The target is a DUF4878 domain-containing protein from Blautia sp. AM47-4.

Target sequence: MCVIVAVVLLVYTLGGRSYKKTIDTFVTSQFAVDAQSIVELLPEKVVDKALEETGYSKTELVDEANDSLKKQVDSLDQSLGDDWKLSYKMTNVEDVTDDDLDDLKSNYEDINVKVSAAKTVEVEFTLKGDETEVSNSLEISVIKVDRSWYLDLYTMGNLF

Starting minibinder: SNDPLQNLQLNTAVFFGVLLFLLRVKEEIDEEDEEEFREAMRRILDAMFRDDIEELRRIVEEVKSEKYKPLFRELVEKYFKIIERR

A model of the two together, with the target as the first chain:
């Protein structure tokens, strides 16, 4: 293997999680009852702060979140039948403007998270059962920290 | 609500809203109130995961701190508004 090919392979293996992978994991893990994967989509310092301030261990948080997801999936089974299928597509992807990005950077600097980019992604979800099909859209906000993309807590939390 | 995707959106909003609350409110907590805050937040999360409305009301009423009781009440009331839509 020549030096150029080895350097290209090394660069590809050192890459972080893409925003498309973050979106895919967020969407699919909820219906797979996999809260561990969802928690990993938050910056580690956000998770550490939340655990410290609640007295939860990470395991306890994941277990409680999985119990909640399980109840939701059980409700889907009752509504759509046991063999419903999830599909989704990204219908819009926009970069956050420089001015809004500066505000995000300021918010995240308060917890020592350095944000370099952000996106807003519109996703259309479809659940198809035996006799029914339901669809809706969700706006998912993501931030780039180092080489990886994470969920944007400050934007998504303000919807509350 | 019988719309499972709307319920997903509402649960997501609660999850991130509670996380944001923790990041913003805790920055101002006095050391002397830290244990009461942590215990109340632990109980609130436990009750939210169980959808235990009466426990949430009870937790807010039991908070002694004049500084934090209104903040917990606001958090729980926002949660109640969300679950009315589910």
């Amino acid at each position: 293997m020549c030096v150029i090919v080895a350097v290209v392979l090394l660069v590809y293996t050192l890459g972080g999680r893409s925003y498309k992978k973050t979106i895919d994991t967020f969407v699919t893990s909820q219906f797979a009852v996999d809260a561990q994967s969802i928690v990993e989509l938050l910056p580690e310092k956000v998770v550490d702060k939340a655990l410290e301030e609640t007295g939860y261990s990470k395991t306890e948080l994941v277990d409680e979140a999985n119990d909640s997801l399980k109840k939701q999936v059980d409700s889907l089974d009752q509504s759509l039948g046991d063999d419903w299928k999830l599909s989704y597509k990204m219908t819009n992807v926009e970069d956050v403007t420089d001015d809004d990005l500066d505000d995000l950077k300021s918010n995240y600097e308060d917890i020592n998270v350095k944000v370099s980019a952000a996106k807003t992604v519109e996703v259309e979800f479809t659940l198809k059962g035996d006799e029914t099909e339901v669809s809706n859209s969700l706006e998912i906000s993501v931030i780039k920290v180092d080489r990886s993309w994470y969920l944007d807590l400050y934007t998504m939390g303000n919807l509350f | 609500s019988n719309d499972p995707l709307q319920n997903l959106q509402l649960n997501t909003a609660v999850f991130f809203g509670v996380l944001l609350f923790l990041l913003r409110v805790k920055e101002e907590i006095d050391e002397e109130d830290e244990e009461e805050f942590r215990e109340a937040m632990r109980r609130i999360l436990d009750a939210m995961f169980r959808d235990d409305i009466e426990e949430l009301r009870r937790i807010v009423e039991e908070v002694k701190s004049e500084k934090y009781k209104p903040l917990f009440r606001e958090l729980v009331e926002k949660y109640f508004k969300i679950i009315e839509r589910r």

All structures here are computed, and every verdict on binding is a prediction from a modeled interface score, not a measurement.

What happens when the starting binder, the first parent, takes F15L/I82M?

Result: The pair is predicted to be neutral, and the parent stays. In the binder's first helix, F15 packs against target L42, whereas leucine meets target V39, L61 and A65. In the fourth helix, position 82 trades target F160 for L159. Both changes seem to exchange one hydrophobic contact for a comparable one.

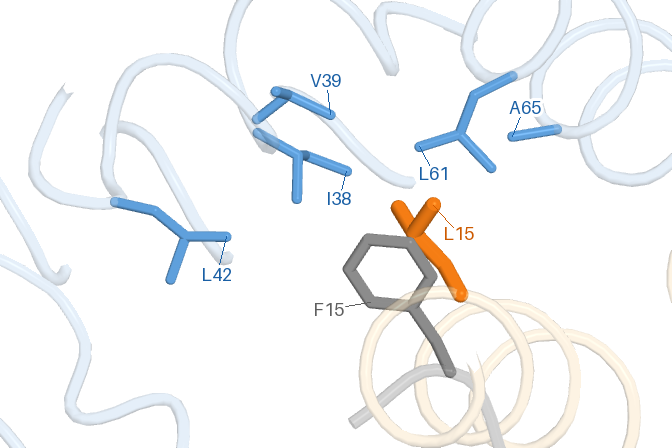
F15L near target V39, L42, L61 and A65, with the old side chain gray, the new one orange and target residues blue. These views use one predicted model apiece and draw its polar contacts as dashes; the description keeps to bonds found in a majority of the models.

How does R24W/K26R/R42L/F49L compare with the parent?

Result: It is far inferior by the score and is dropped. In the parent, R24 hydrogen-bonds to target N158 and K26 forms a salt bridge with target E53. On the second helix, R42 pairs with target E60, and F49 lies against target Y56, L61, E64 and A65. The variant cannot be placed reliably, so its contacts cannot explain the loss.

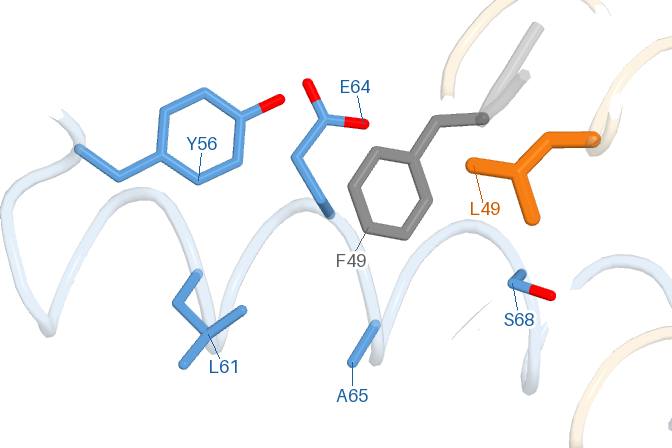
F49L with target Y56, L61, E64, A65 and S68.

What does L8V/F37V do?

Result: This variant is predicted to be strongly deleterious and is discarded. Binder L8, in the first helix, packs against target Q30, F31 and Q72; the shorter valine loses Q30. Binder F37 only grazes target E53, and valine there makes no lasting contact. Poorer filling at position 8 is a plausible cause, though F37V may contribute.

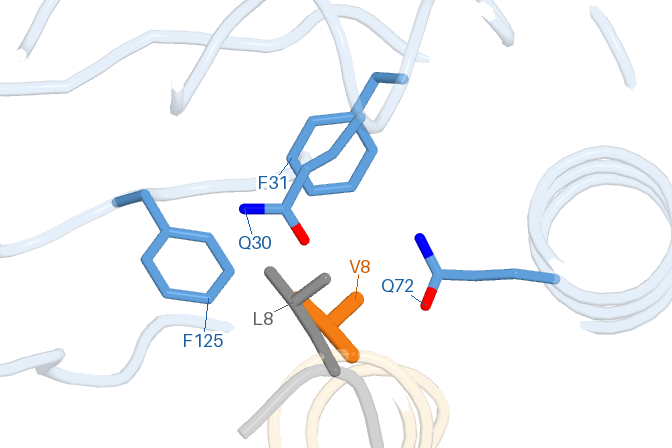
L8V with target Q30, F31, Q72 and F125.

How does the binder fare with L45V/S65N?

Result: The variant is superior by the score and becomes the parent. On the second helix, L45 touches target T54 and Y56, while valine keeps only Y56. Binder position 65, in a loop, has no steady contact before or after. These contacts do not explain the gain.

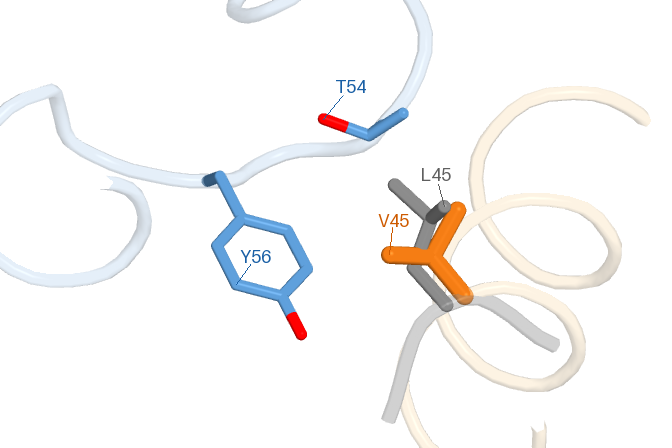
L45V with target T54 and Y56.

What follows from L5Y/L8Q, near the start of the first helix?

Result: The prediction is strongly deleterious, so the parent stands. Binder L5 sits among target F31, F125, L127, V134, S135 and N136, of which tyrosine retains only F125 and N136. Glutamine at position 8 hydrogen-bonds to target Q30 but leaves F31. Both positions thus lose the same aromatic ring, suggesting that a hydrogen bond is poor compensation for nonpolar packing here.

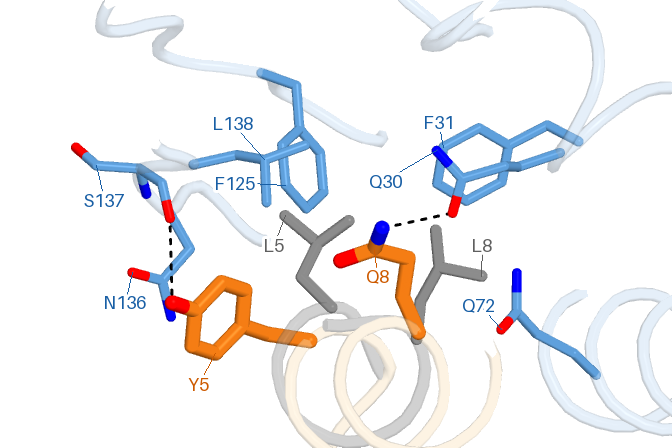
L5Y/L8Q with target Q30, F31, Q72, F125 and N136.

Does R38Q/M41F, on the second helix, alter the prediction?

Result: It is predicted to be neutral and is not kept. Binder R38 hydrogen-bonds to the backbone of target E52; glutamine bonds to that of E53 and still touches T54 and G55. Position 41 shifts from target T54 to Y56. A backbone hydrogen bond needs no charge, which may explain the tolerance for glutamine.

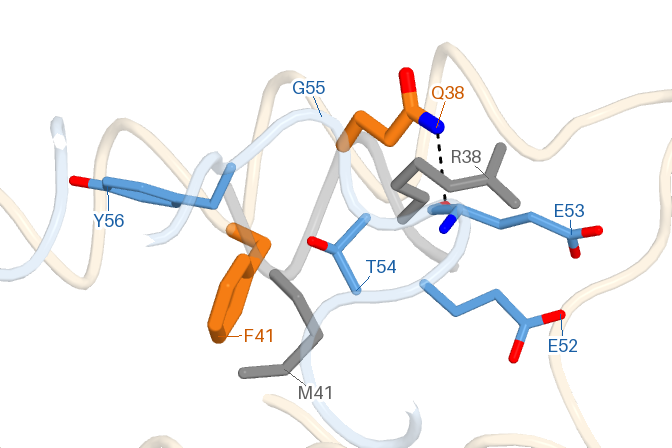
R38Q/M41F with target E52, E53, T54, G55 and Y56.

What is the effect of N11D/L20N in the first helix?

Result: The pair is predicted to be beneficial and is carried forward. Aspartate preserves the hydrogen bond from binder position 11 to target Q72. Binder L20 lies across target L153, Y154, G157 and N158, whereas asparagine touches G157 and hydrogen-bonds to the backbone of Y154. Accessible backbone may make a small polar residue acceptable there, but neither change can be credited alone.

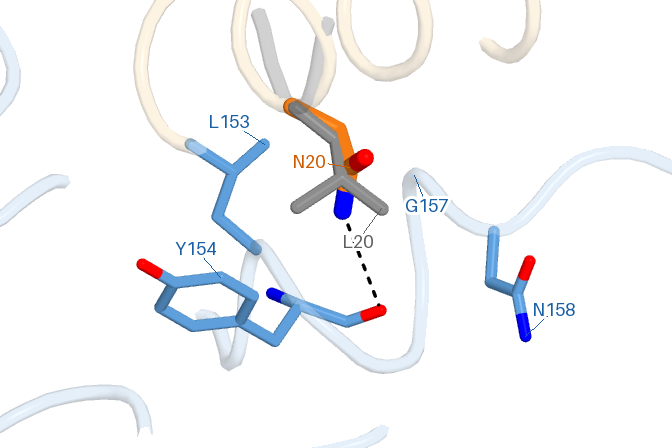
L20N with target L153, Y154, G157 and N158.

Where does L8S/M41I leave the design?

Result: It ends up far inferior by the score, and the parent is retained. Serine at binder position 8 hydrogen-bonds to target Q72 but gives up leucine's packing against Q30 and F31. Isoleucine at 41 touches target T54, as methionine does. Position 8 is the likelier culprit, since valine and glutamine there also accompany large losses.

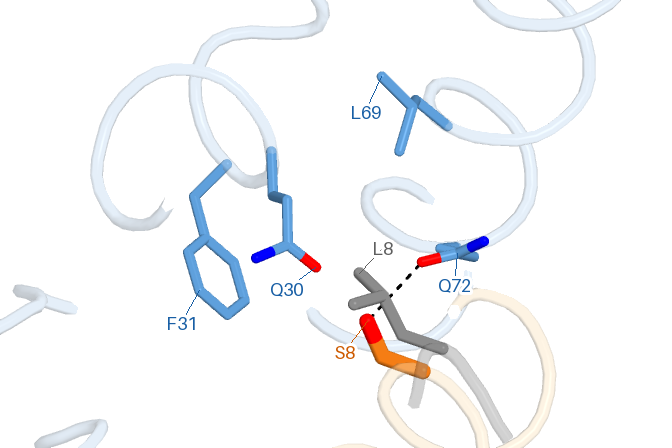
L8S with target Q30, F31, L69 and Q72.

What comes of R38Q/D51R?

Result: This variant is superior by the score and replaces the parent. Binder position 38 moves its hydrogen bond from the backbone of target E52 to that of G55. In a binder loop, D51 has no steady partner, while arginine brushes target S68 and Q72. The pair removes a negative charge near a target helix bearing E60 and E64, which might help. R38Q is neutral alongside M41F, hinting at a role for D51R without proving it.

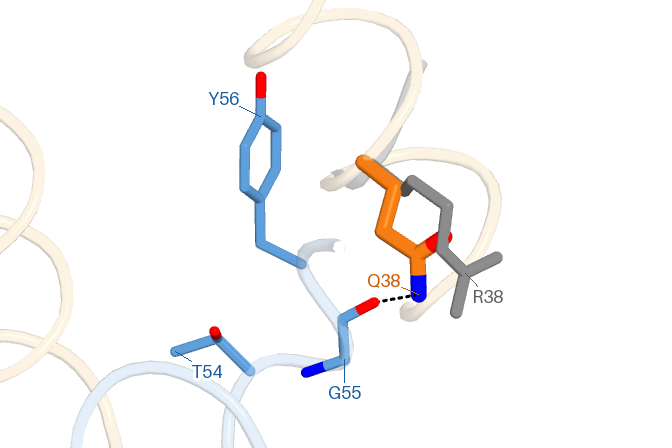
R38Q with target T54, G55 and Y56, the old binder laid onto the new pose.

How does the interface respond to L8I/I82K?

Result: The predicted effect is neutral, leaving the parent in place. Isoleucine at binder position 8 loses target Q30 but holds F31, L69 and Q72. Lysine at 82 touches target F160 in place of L159. Valine also loses Q30, so that contact alone is unlikely to be decisive; a nonpolar side chain of leucine's size may matter more.

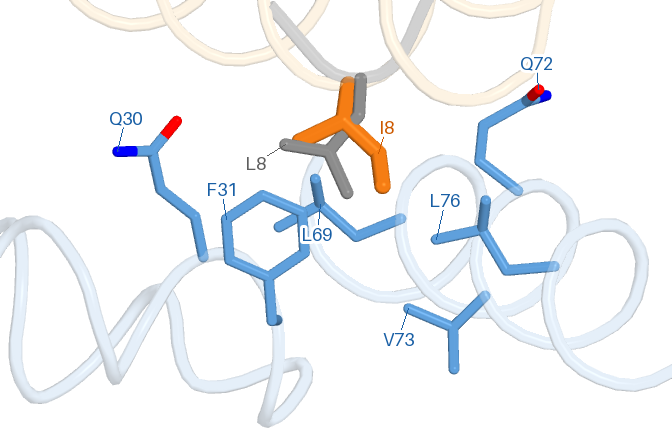
L8I with target Q30, F31, L69 and Q72.

What about L8I/T12V/N20L/K26R, all in the first helix?

Result: The combination is predicted to be beneficial and is adopted. Binder I8 again contacts target F31, L69 and Q72. Valine at 12 gives up threonine's hydrogen bond to target Q30 but still packs against F26 and Q30. Leucine returns to position 20, replacing backbone hydrogen bonds with packing along target L153, Y154, G157 and N158. Arginine at 26 forms a salt bridge with target E53, which lysine only touches in this parent. Better nonpolar coverage and charge pairing could both contribute.

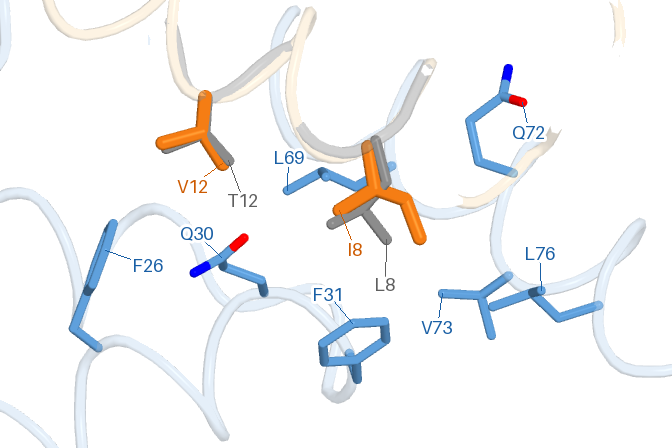
L8I/T12V with target F26, Q30, F31, L69 and Q72.

How does D11H/L20E/I29V/E34Y score?

Result: It is far inferior by the score and is set aside. Histidine loses the hydrogen bonds of binder D11 to target S68 and the L69 backbone. Glutamate at 20 keeps only target L153. Loop residue V29 packs against target T54, and second-helix Y34 against E53, T54 and G55, where their predecessors make only glancing contact. These additions apparently cannot offset the first-helix losses, including a charge placed against a leucine.

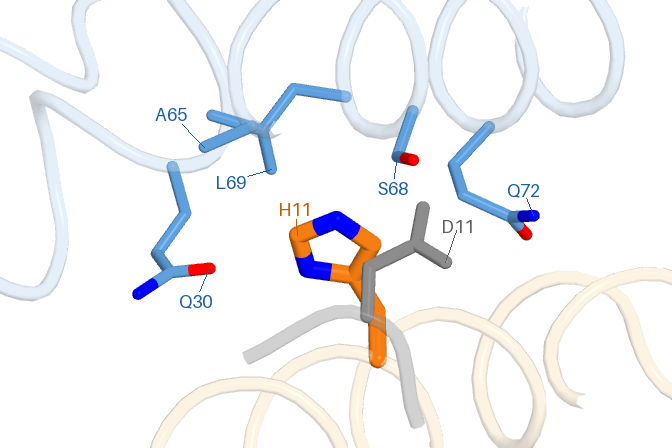
D11H with target A65, S68, L69 and Q72.

What does the model make of L23A/R24K?

Result: The pair is predicted to be strongly deleterious and goes no further. Binder L23 fills a space among target K49, A50, I111 and Y154, whereas alanine scarcely reaches K49. Binder R24 has only a light touch on target Y154 and N158, which lysine loses. The missing leucine bulk is the more probable cause.

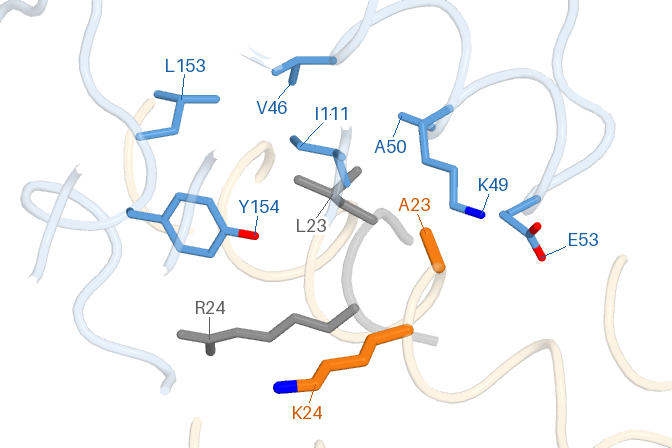
L23A/R24K with target K49, A50, I111 and Y154.

Does F15I/G17S make a difference?

Result: It comes out neutral in the prediction, and the parent stays. Binder F15 now spans target A35, I38, V39, L61, V62 and A65, while isoleucine keeps only A65. Position 17 skims target G157 as either glycine or serine. The contacts do not explain why so much packing can go at no apparent cost.

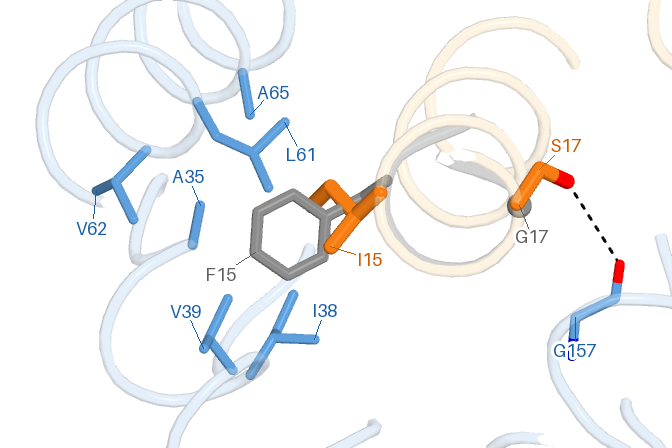
F15I/G17S with target A35, I38, V39, L61, V62, A65 and G157.

And when G17S is paired differently, as G17S/D46K?

Result: The variant is predicted to be neutral and is not adopted. This time binder S17 hydrogen-bonds to the backbone of target G157. On the second helix, lysine replaces an aspartate lying near the like-charged target E64, and packs against that glutamate. Both look chemically favorable, but may be worth little if water competes for these groups.

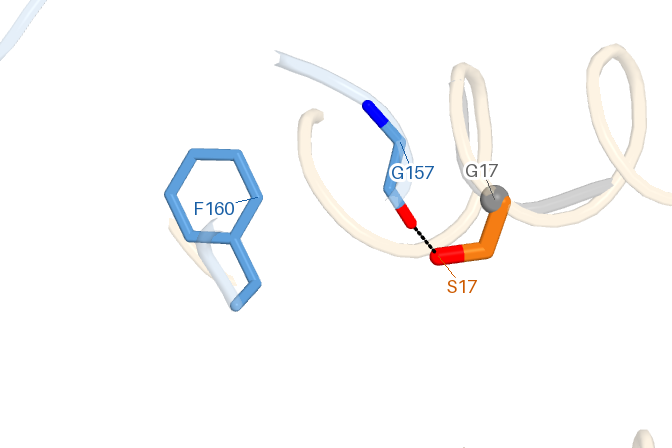
G17S with target G157 and F160.

What is the outcome of F16M/I29S/M48I/F49K?

Result: By the score it is far inferior, and the parent remains. Binder F16 normally occupies a hydrophobic pocket of target F26, I38, L42, L151, L153 and M156, and binder F49 rests on target E64, A65 and S68. Binder I29 and M48 make only marginal contacts. No dependable pose emerges for the variant. Removing both aromatic rings is a reasonable suspect, though the four effects cannot be separated.

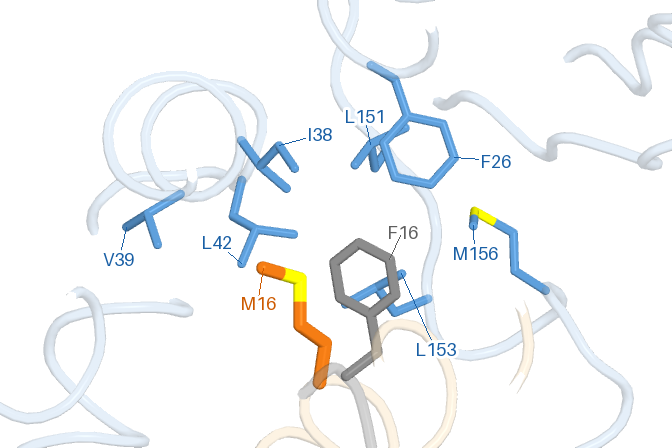
F16M with target F26, I38, L42, L151, L153 and M156.

How does D11R/V12Q/R26L/F49Y perform?

Result: It is predicted to be strongly deleterious and is rejected. Arginine at binder position 11 hydrogen-bonds to target S68 and Q72 but loses the bond to the L69 backbone. Glutamine at 12 stays on target F26 and trades Q30 for L138. Leucine at 26 cannot form the salt bridge to target E53, and tyrosine at 49 keeps its packing partners but loses a backbone hydrogen bond to target S68. Crowding at 11, polarity at 12 and the missing ion pair are all possible causes.

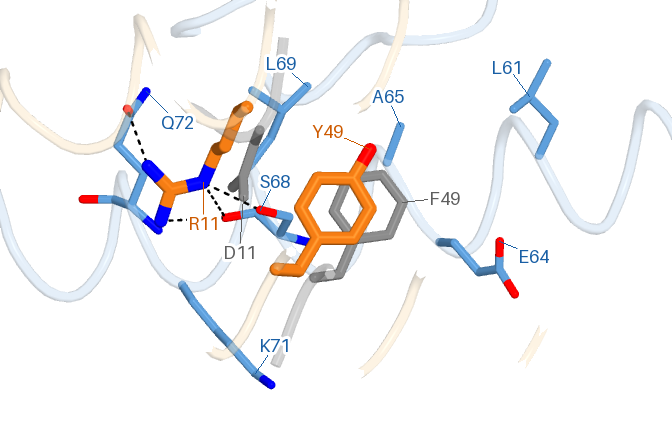
D11R/F49Y with target E64, A65, S68, L69 and Q72.

What does F15I/M41F bring?

Result: The predicted effect is neutral, so the parent is unchanged. Isoleucine again reduces binder position 15 to contact with target A65, while phenylalanine at 41 rests on target Y56 just as methionine does. Each change has now appeared in different neutral pairs, suggesting that both positions have some latitude.

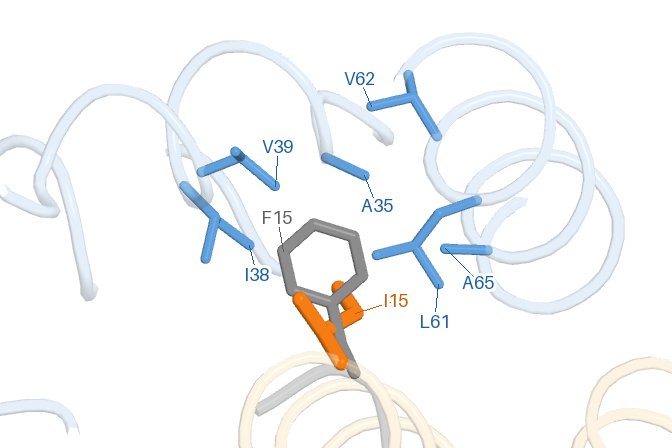
F15I with target A35, I38, V39, L61, V62 and A65.

The best design overall is the parent produced by L8I/T12V/N20L/K26R. It is far superior to the start by the score, and its interface is predicted with confidence. It differs from the start by L8I/N11D/T12V/K26R/R38Q/L45V/D51R/S65N, position 20 having returned to leucine.

Final sequence: SNDPLQNIQLDVAVFFGVLLFLLRVREEIDEEDEEEFQEAMRRIVDAMFRRDIEELRRIVEEVKNEKYKPLFRELVEKYFKIIERR

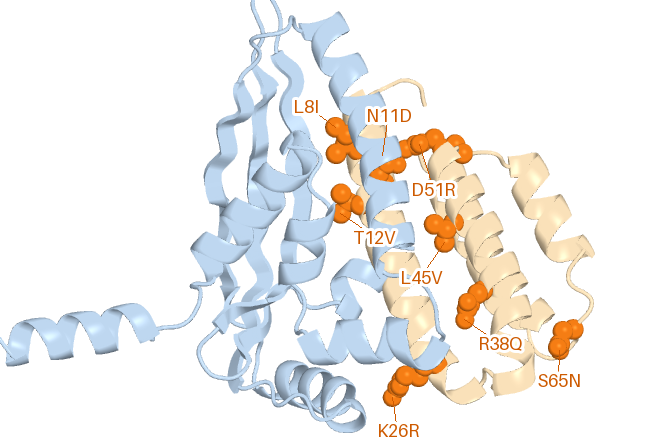
The whole final complex, with the target pale blue, the binder pale orange and side chains that differ from the start as orange spheres.

What, then, does this target want? The predictions favor a first helix with a continuous nonpolar face, although every variant combines changes and single-position preferences remain inferences. That face comprises binder L5 against target F31, F125 and V134; leucine or isoleucine at 8 against target F31 and L69; V12 against target F26; F16 in the hydrophobic pocket; and L23 against target A50, I111 and Y154. Position 20 appears in improved variants as either leucine or asparagine, with leucine in the best.

Around that face, the predictions favor a compact hydrogen-bonding residue such as aspartate at binder position 11, near target S68 and L69, and a positive side chain at 26 for target E53. The second helix adds Q38 against the target backbone at T54 and G55, R42 paired with target E60, and F49 against target A65. The fourth helix covers target L159 and F160. Binder positions 15, 17, 46 and 82 accept the substitutions tried, and 41 accepts phenylalanine.

The predictions disfavor variants with smaller or polar residues at binder position 8, tyrosine at 5, histidine or arginine at 11, glutamate at 20, alanine at 23, or replacement of F16 or F49. Above all, they favor preserving the nonpolar fit of the first helix over trading it for extra hydrogen bonds.